# Nanobody design review: a bacterial RNA-binding S4 domain-containing protein

The target was an RNA-binding S4 domain-containing protein from bacteria.

Target sequence: MTRLDKFLWAARFYKTRSLAAAAVEAGRVAVNGERVKPAKVVRIGDRLQVRRPPFEQVVTVRALSDRRGPATEARTLYEETEESTARREALAAELKASPPPVFGGRPTKKTRRDYEKWLHSQDEE

Starting nanobody, numbered sequentially along the chain: QVQLQESGGGLVQAGGSLKLSCTASGLTLSLYLVGWFRQIARKKREFVASISPDGSITNYLDSVKGRFIISRDDAKNTLYLQMNSLKPEDTAVYYCAAAFTFGDSLEESQVDYWGQGTQVTVSS

A model of the two together, with the target as the first chain:
Amino acid sequence: MTRLDKFLWAARFYKTRSLAAAAVEAGRVAVNGERVKPAKVVRIGDRLQVRRPPFEQVVTVRALSDRRGPATEARTLYEETEESTARREALAAELKASPPPVFGGRPTKKTRRDYEKWLHSQDEE
Amino acid sequence: QVQLQESGGGLVQAGGSLKLSCTASGLTLSLYLVGWFRQIARKKREFVASISPDGSITNYLDSVKGRFIISRDDAKNTLYLQMNSLKPEDTAVYYCAAAFTFGDSLEESQVDYWGQGTQVTVSS
């Protein structure tokens, strides 16, 4: 019986088992369409949706493993759907073609200075 | 790459209204659990409102329920927060947030992308 967190680690979706467990707990993984716990038992044929933002991989479990081998062996544990591969590759190309972000979820040093300047221009209360 | 850009903040009198916007680039908001957090001075950032990817489930902080309305325009890839009946205690920096997670409740630890924040100041 292979736990989901162990499977995700063995299949190289996450570098450590702790990271895999945390990702499942945070709602990054669905099994057969449902949010689950890290201890969920994985079976051959299960459909996994694995979100590593901004990407999602939808895979079918093809084999189980209790160990983390090299990437070529890890890829034998699952099969990604054609639709999932196409969506992921299209998004990757789109992001690569995008202009550099003005604000990629964190302010730049300049953007922070402009914001702080704006704050000081308002009445202090 | 990925960017969330807020706008619509400013100074408003108590009892007034303000509409915040958050436009996304590099991601499709309708695939994300999205919402708003706010940072009141010297306090921990707190959840304000969220809307599920398909739009069917909204959640609100109890103290804003009935006054704030979250909505999304998928054609413009833009998230909104209509803030009505504003009170001085609503004064904060408001942040747009997006999480690529399963479920319908947005928690701060799940957020993958943050906006830079927009100041809302409600004077008495």

All structures and all effects on binding described here were computed predictions, not measurements.

## Trial 1: Tyr32 to Thr and Phe100 to Ala

In the prediction, the variant with Tyr32 to Thr and Phe100 to Ala seemed to bind far less strongly than the starting design. Phe100, in CDR3, had rested against target Arg51, Pro53, Pro54 and Glu56, while Tyr32, in CDR1, only grazed Pro54. With both rings gone, the binder could not be placed reliably. Losing the broad Phe100 contact was the likelier cause, but the swaps were not tested separately. The starting design remained the current lead.

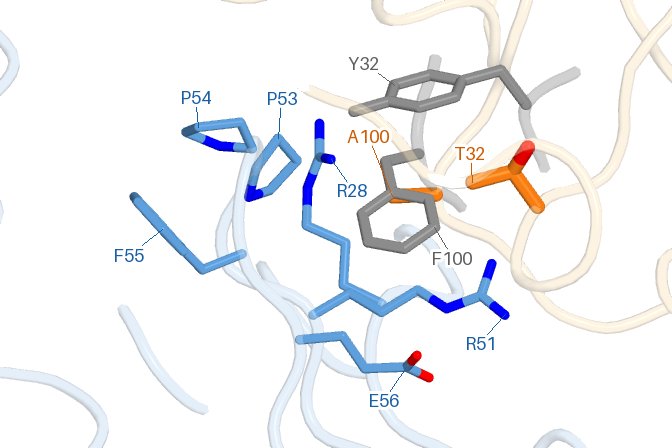
Phe100 to Ala and Tyr32 to Thr, with old side chains in gray, new ones in orange, and target residues including Arg51, Pro53 and Pro54 in blue. Here and below, any dashes link polar atoms that lie close in one sampled model; the description keeps to bonds found in a majority of the models.

## Trial 2: Tyr32 to Trp

For the Tyr32 to Trp variant, predicted binding improved. Where tyrosine had just reached target Pro54, tryptophan packed against it. Proline rings sit well on aromatic faces, and the larger indole probably closed the gap. This variant became the current lead.

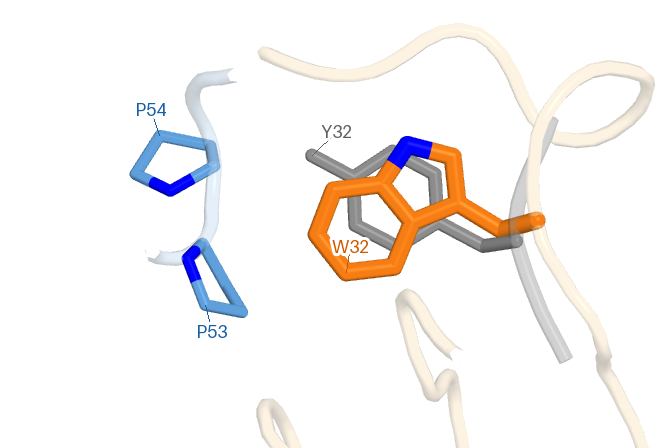
Tyr32 to Trp beside target Pro53 and Pro54.

## Trial 3: Gly26 to Leu and Ile57 to Thr

With Gly26 to Leu and Ile57 to Thr, the binder was expected to bind better than the current lead. Gly26, in CDR1, had skimmed Leu91 and Leu95 on a target helix. Leucine lay against Glu94 of that helix, and binder Gln1 gained a backbone hydrogen bond to target Ser98. Position 57, in CDR2, made no lasting contact before or after, which pointed to the leucine without isolating its effect. Both swaps were carried forward.

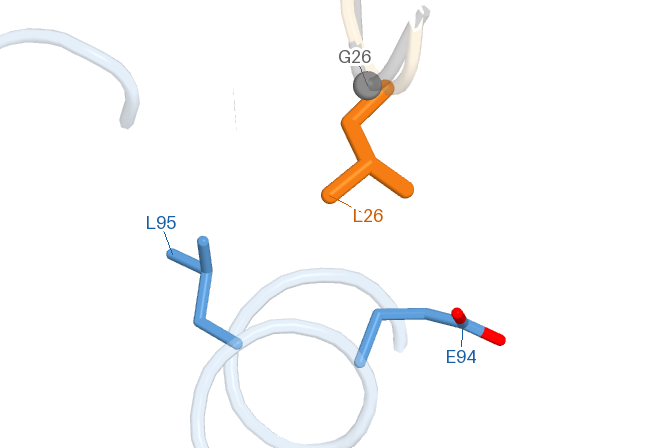
Gly26 to Leu near target Glu94 and Leu95, with the old binder laid onto the new pose.

## Trial 4: Phe102 to Tyr

Following Phe102 to Tyr, predicted affinity fell sharply relative to the current lead. This CDR3 phenylalanine had nestled against target Gly27, Arg28, Val29, Ala30, Gln49 and Arg51. Tyrosine kept nearly all of that and added hydrogen bonds to target Arg51 and Glu56, so the contacts did not explain the loss. Possibly the new bonds failed to repay the cost of taking the hydroxyl out of water. Phe102 stayed.

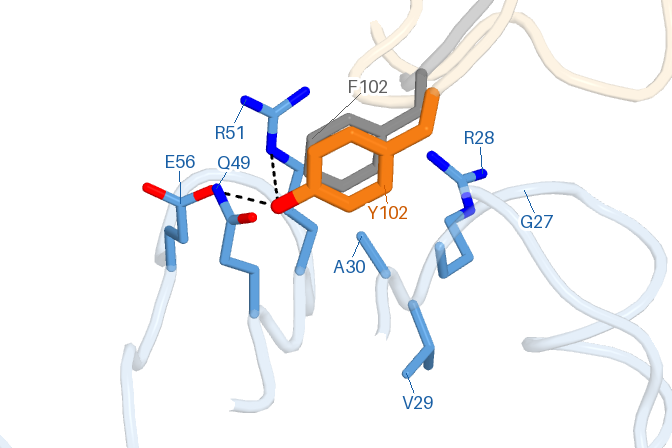
Phe102 to Tyr among target Gly27 through Ala30, Gln49, Arg51 and Glu56.

## Trial 5: Asp112 to Tyr

The predicted effect of Asp112 to Tyr was much weaker binding. Asp112, in CDR3, had formed a salt bridge with target Arg28 and touched Pro53. The variant had no dependable binding pose, plausibly because a bulky neutral ring could not replace the charge pairing. The swap was dropped.

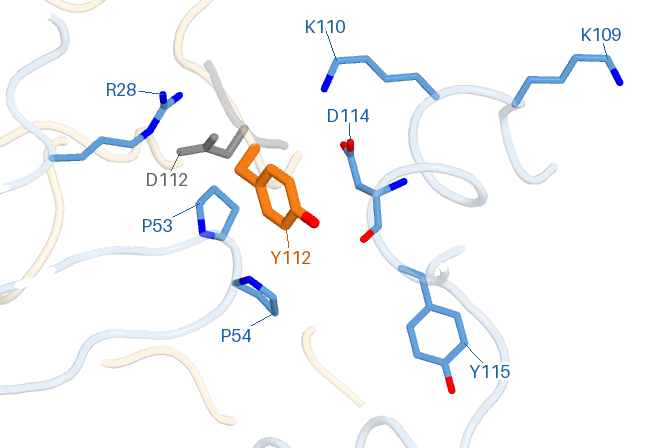
Asp112 to Tyr with target residues including Arg28, Pro53 and Pro54.

## Trial 6: Ser109 to Glu

As modelled, the Ser109 to Glu variant seemed to bind about as strongly as the current lead. Ser109, in CDR3, had made a backbone hydrogen bond to target Lys109, whereas glutamate found no steady partner, despite a charge that could suit lysine. That bond apparently mattered little. The current lead kept its serine.

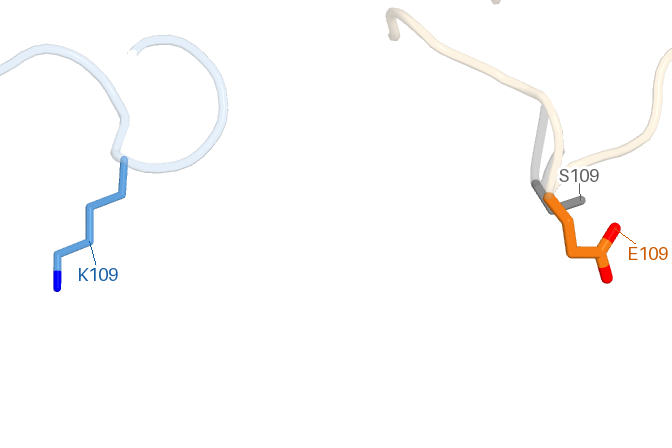
Binder Ser109 to Glu, shown with target Lys109.

## Trial 7: Gln110 to Leu

For the Gln110 to Leu variant, computed binding improved. This CDR3 glutamine had hydrogen-bonded to the backbone of target Ala26. Leucine packed against that alanine instead and made a backbone hydrogen bond to target Arg28. A nonpolar side chain may simply have suited the alanine better.

Other contacts moved too. Binder Thr101 gave up its packing against target Arg28 and gained hydrogen bonds to the target backbone at Ala26 and Gly27. Binder Leu26 reached target Leu95, while binder Phe102 lost a backbone hydrogen bond to target Arg35. The variant became the current lead.

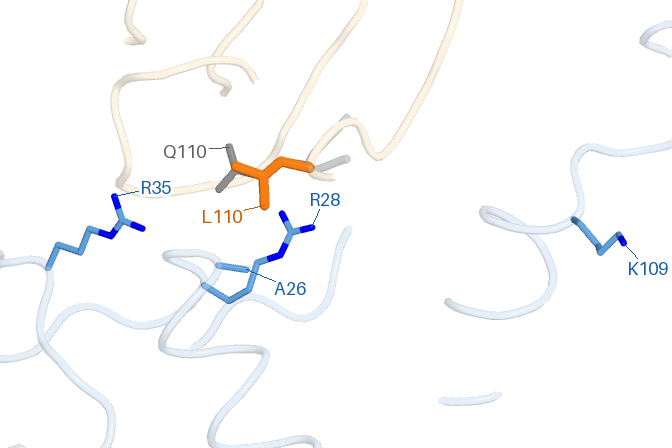
Gln110 to Leu with target Ala26, Arg28, Arg35 and Lys109.

## Trial 8: Asp112 to Gly

With Asp112 to Gly, the binder was expected to bind far worse. Glycine left no side chain to pair with target Arg28 or lean on Pro53, and no convincing complex emerged. Since both a large and a tiny replacement had fared badly, the missing charge looked like the common cause. Asp112 was retained.

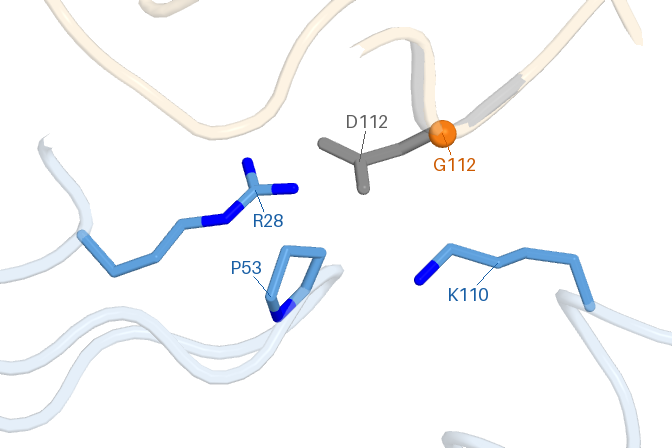
Asp112 to Gly, laid onto the earlier design's pose, with target Arg28, Pro53 and Lys110.

## Trial 9: Leu110 to Arg

Following Leu110 to Arg, modelled affinity decreased relative to the current lead. Arginine still lay against target Ala26, but it brought a positive charge close to target Arg35, and the backbone bond to Arg28 disappeared. Binder Thr101 also lost its hydrogen bonds to target Ala26, Gly27 and Arg51, returning to pack against Arg28. Charge repulsion may have unsettled the loop. Leu110 stayed.

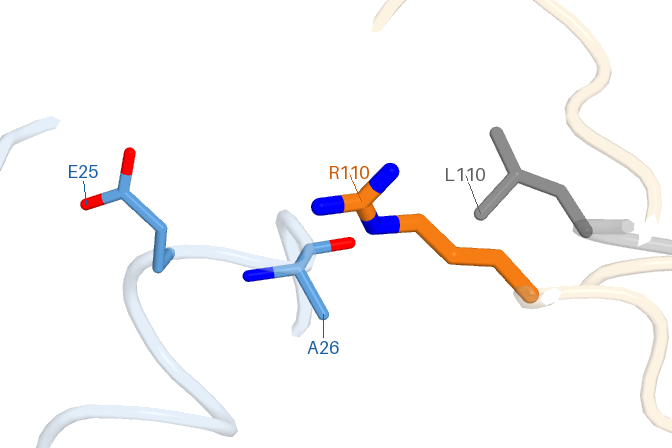
Leu110 to Arg beside target Glu25 and Ala26.

## Trial 10: Phe102 to Ile and Tyr113 to Arg

The predicted effect of Phe102 to Ile with Tyr113 to Arg was much weaker binding. Phe102 had covered the target patch around Gly27 and Arg51, and Tyr113, also in CDR3, had rested on target Pro54. The variant could not be positioned with confidence. Branched isoleucine may have been a poor substitute for a flat ring, and arginine added positive charge near an arginine-rich surface. Either could have been responsible, and neither was kept.

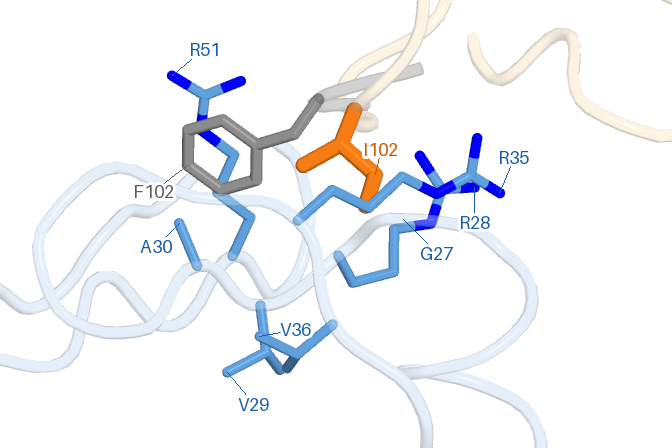
Phe102 to Ile, laid onto the earlier design's pose, with target residues including Gly27 through Ala30 and Arg51.

## Trial 11: Trp32 to Val and Phe102 to Glu

In the prediction, the variant with Trp32 to Val and Phe102 to Glu seemed to bind far less strongly than the current lead. Valine removed the ring that had met target Pro54, and glutamate put a charge where phenylalanine had touched target Val29 and Ala30. No reliable pose remained. Lost aromatic packing was a plausible cause, though the share of each swap was unknown. Both were discarded.

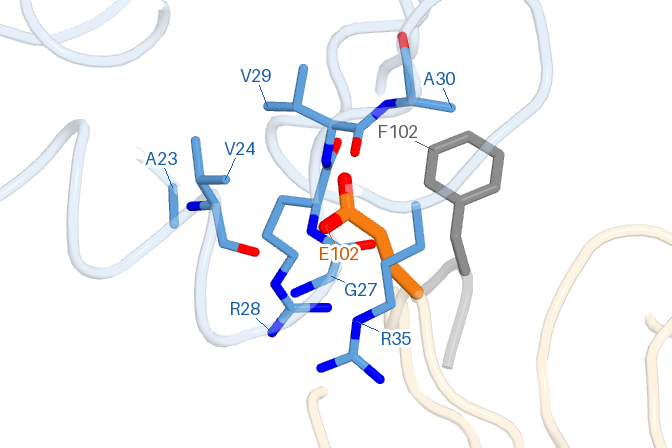
Phe102 to Glu, laid onto the earlier design's pose, with target residues including Gly27 through Ala30 and Arg35.

## Trial 12: Gly103 to Val and Asp112 to Thr

For the variant with Gly103 to Val and Asp112 to Thr, predicted binding deteriorated greatly. Threonine still touched target Pro53 but could not form the salt bridge with Arg28. Gly103, in CDR3, had brushed target Gly27 and Arg35, and valine added only glancing contacts with Glu25 and Ala26. The binder shifted, and its Thr101 lost the backbone hydrogen bond to target Arg51. The result fitted a need for the charge at position 112, although valine could also have strained the loop. Neither swap was adopted.

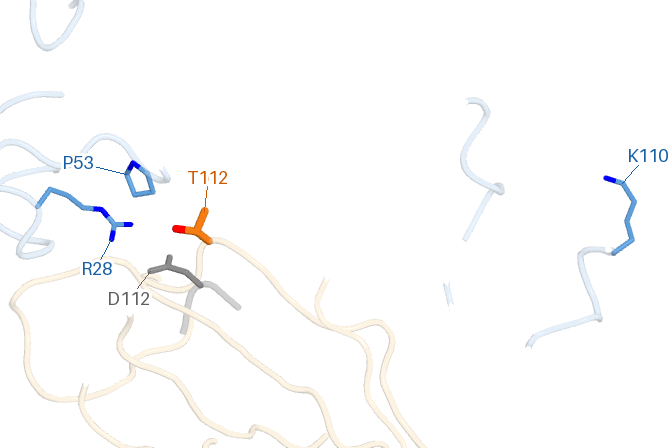
Asp112 to Thr with target Arg28, Pro53 and Lys110.

## Trial 13: Thr101 to Val

With Thr101 to Val, the binder was expected to bind about equally well. Lacking a hydroxyl, valine lost the hydrogen bonds to the target backbone at Ala26 and Gly27, but it packed against Gly27 and Arg28 and kept the backbone bond to Arg51. Binder Phe102 regained its backbone bond to target Arg35, while binder Gln1 lost contact with target Pro101. The hydroxyl bonds therefore appeared replaceable. The current lead kept Thr101.

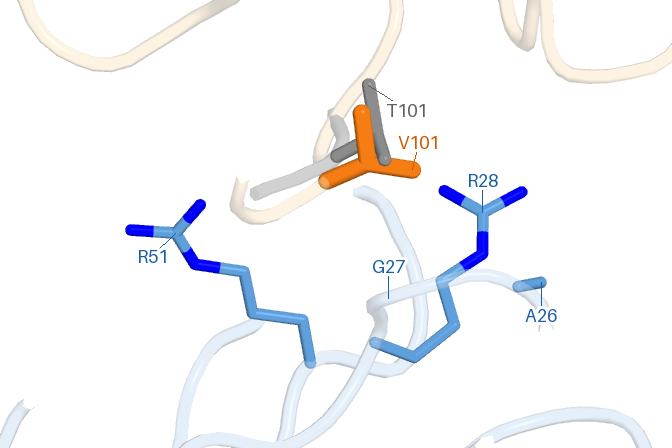
Thr101 to Val with target Ala26, Gly27, Arg28 and Arg51.

## Trial 14: Leu26 to Tyr

Following Leu26 to Tyr, predicted affinity stayed near that of the current lead. Tyrosine preserved the contacts with target Glu94 and Leu95 and extended to Ser98. Leucine presumably already supplied whatever useful packing this helix offered, and it remained in place.

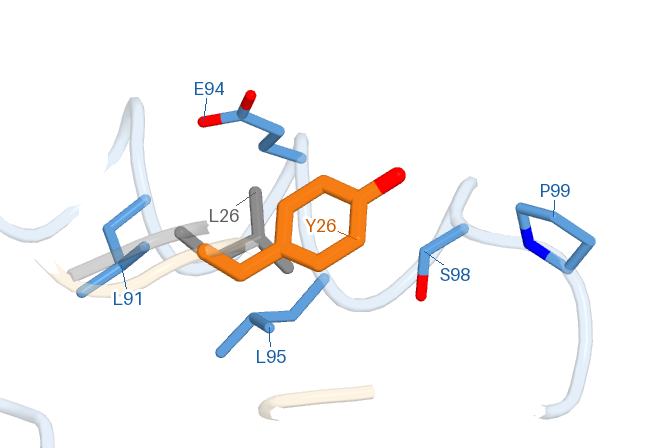
Leu26 to Tyr with target Leu91, Glu94, Leu95, Ser98 and Pro99.

## Trial 15: Phe102 to Gly

The computed effect of Phe102 to Gly was much weaker binding. Besides its ring contacts, Phe102 had made a backbone-to-backbone hydrogen bond with target Gly27. Glycine could in principle keep that bond, yet the binder found no settled position. This suggested that the ring was needed, for its packing or to steady the loop. The swap was dropped.

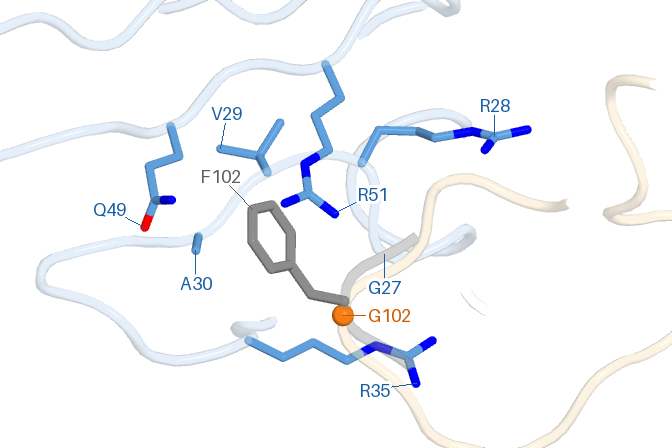
Phe102 to Gly, laid onto the earlier design's pose, with target Gly27 through Ala30, Arg35, Gln49 and Arg51.

## Trial 16: Phe102 to Asp

As modelled, the Phe102 to Asp variant seemed to bind far less strongly than the current lead. Phenylalanine had touched target Arg28 and Arg51, but offering those residues an acid produced no trustworthy pose. Short, strongly hydrated aspartate probably could not replace the ring's packing across target Val29, Ala30 and Gln49. Phe102 was kept.

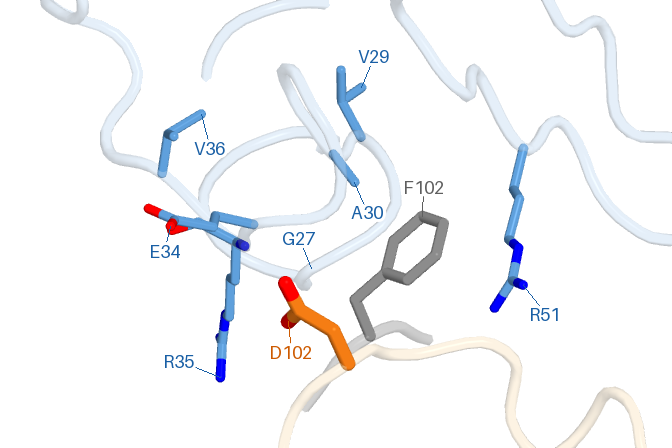
Phe102 to Asp, laid onto the earlier design's pose, with target residues including Gly27, Val29, Ala30 and Arg51.

## The resulting design

The best design carried Gly26 to Leu, Tyr32 to Trp, Ile57 to Thr and Gln110 to Leu. It was predicted to bind far better than the starting nanobody, and its interface was modelled with confidence.

Final sequence: QVQLQESGGGLVQAGGSLKLSCTASLLTLSLWLVGWFRQIARKKREFVASISPDGSTTNYLDSVKGRFIISRDDAKNTLYLQMNSLKPEDTAVYYCAAAFTFGDSLEESLVDYWGQGTQVTVSS

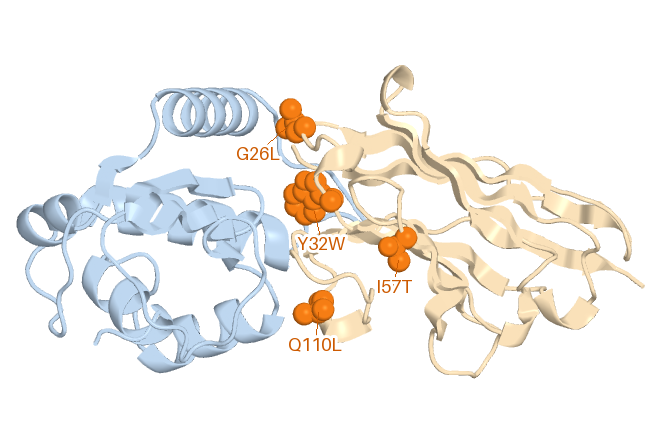
The whole final complex, with the target in pale blue, the binder in pale orange and the side chains that differ from the start as orange spheres.

## What this target wants from a binder

The predictions favored a CDR3 built around Phe102 and Asp112. Position 102 needed an unmodified phenyl ring against target Gly27 through Ala30, Gln49 and Arg51, and even tyrosine fared badly. Position 112 appeared to need a negative charge facing target Arg28. Binder Phe100 also looked worth preserving, although it was only changed alongside another residue.

Around that core, the predictions favored added nonpolar packing: tryptophan at binder position 32 against target Pro54, and leucine at 110 against target Ala26. Leucine and tyrosine served about equally at binder position 26, beside target Glu94 and Leu95, though the gain over glycine was never separated from Ile57 to Thr. Valine at 101 and glutamate at 109 were tolerated.

They disfavored stripping aromatic rings from the interface, neutralizing Asp112, and placing a positive charge at position 110 near target Arg35. Extra hydrogen bonds or contacts alone were no assurance of stronger predicted binding.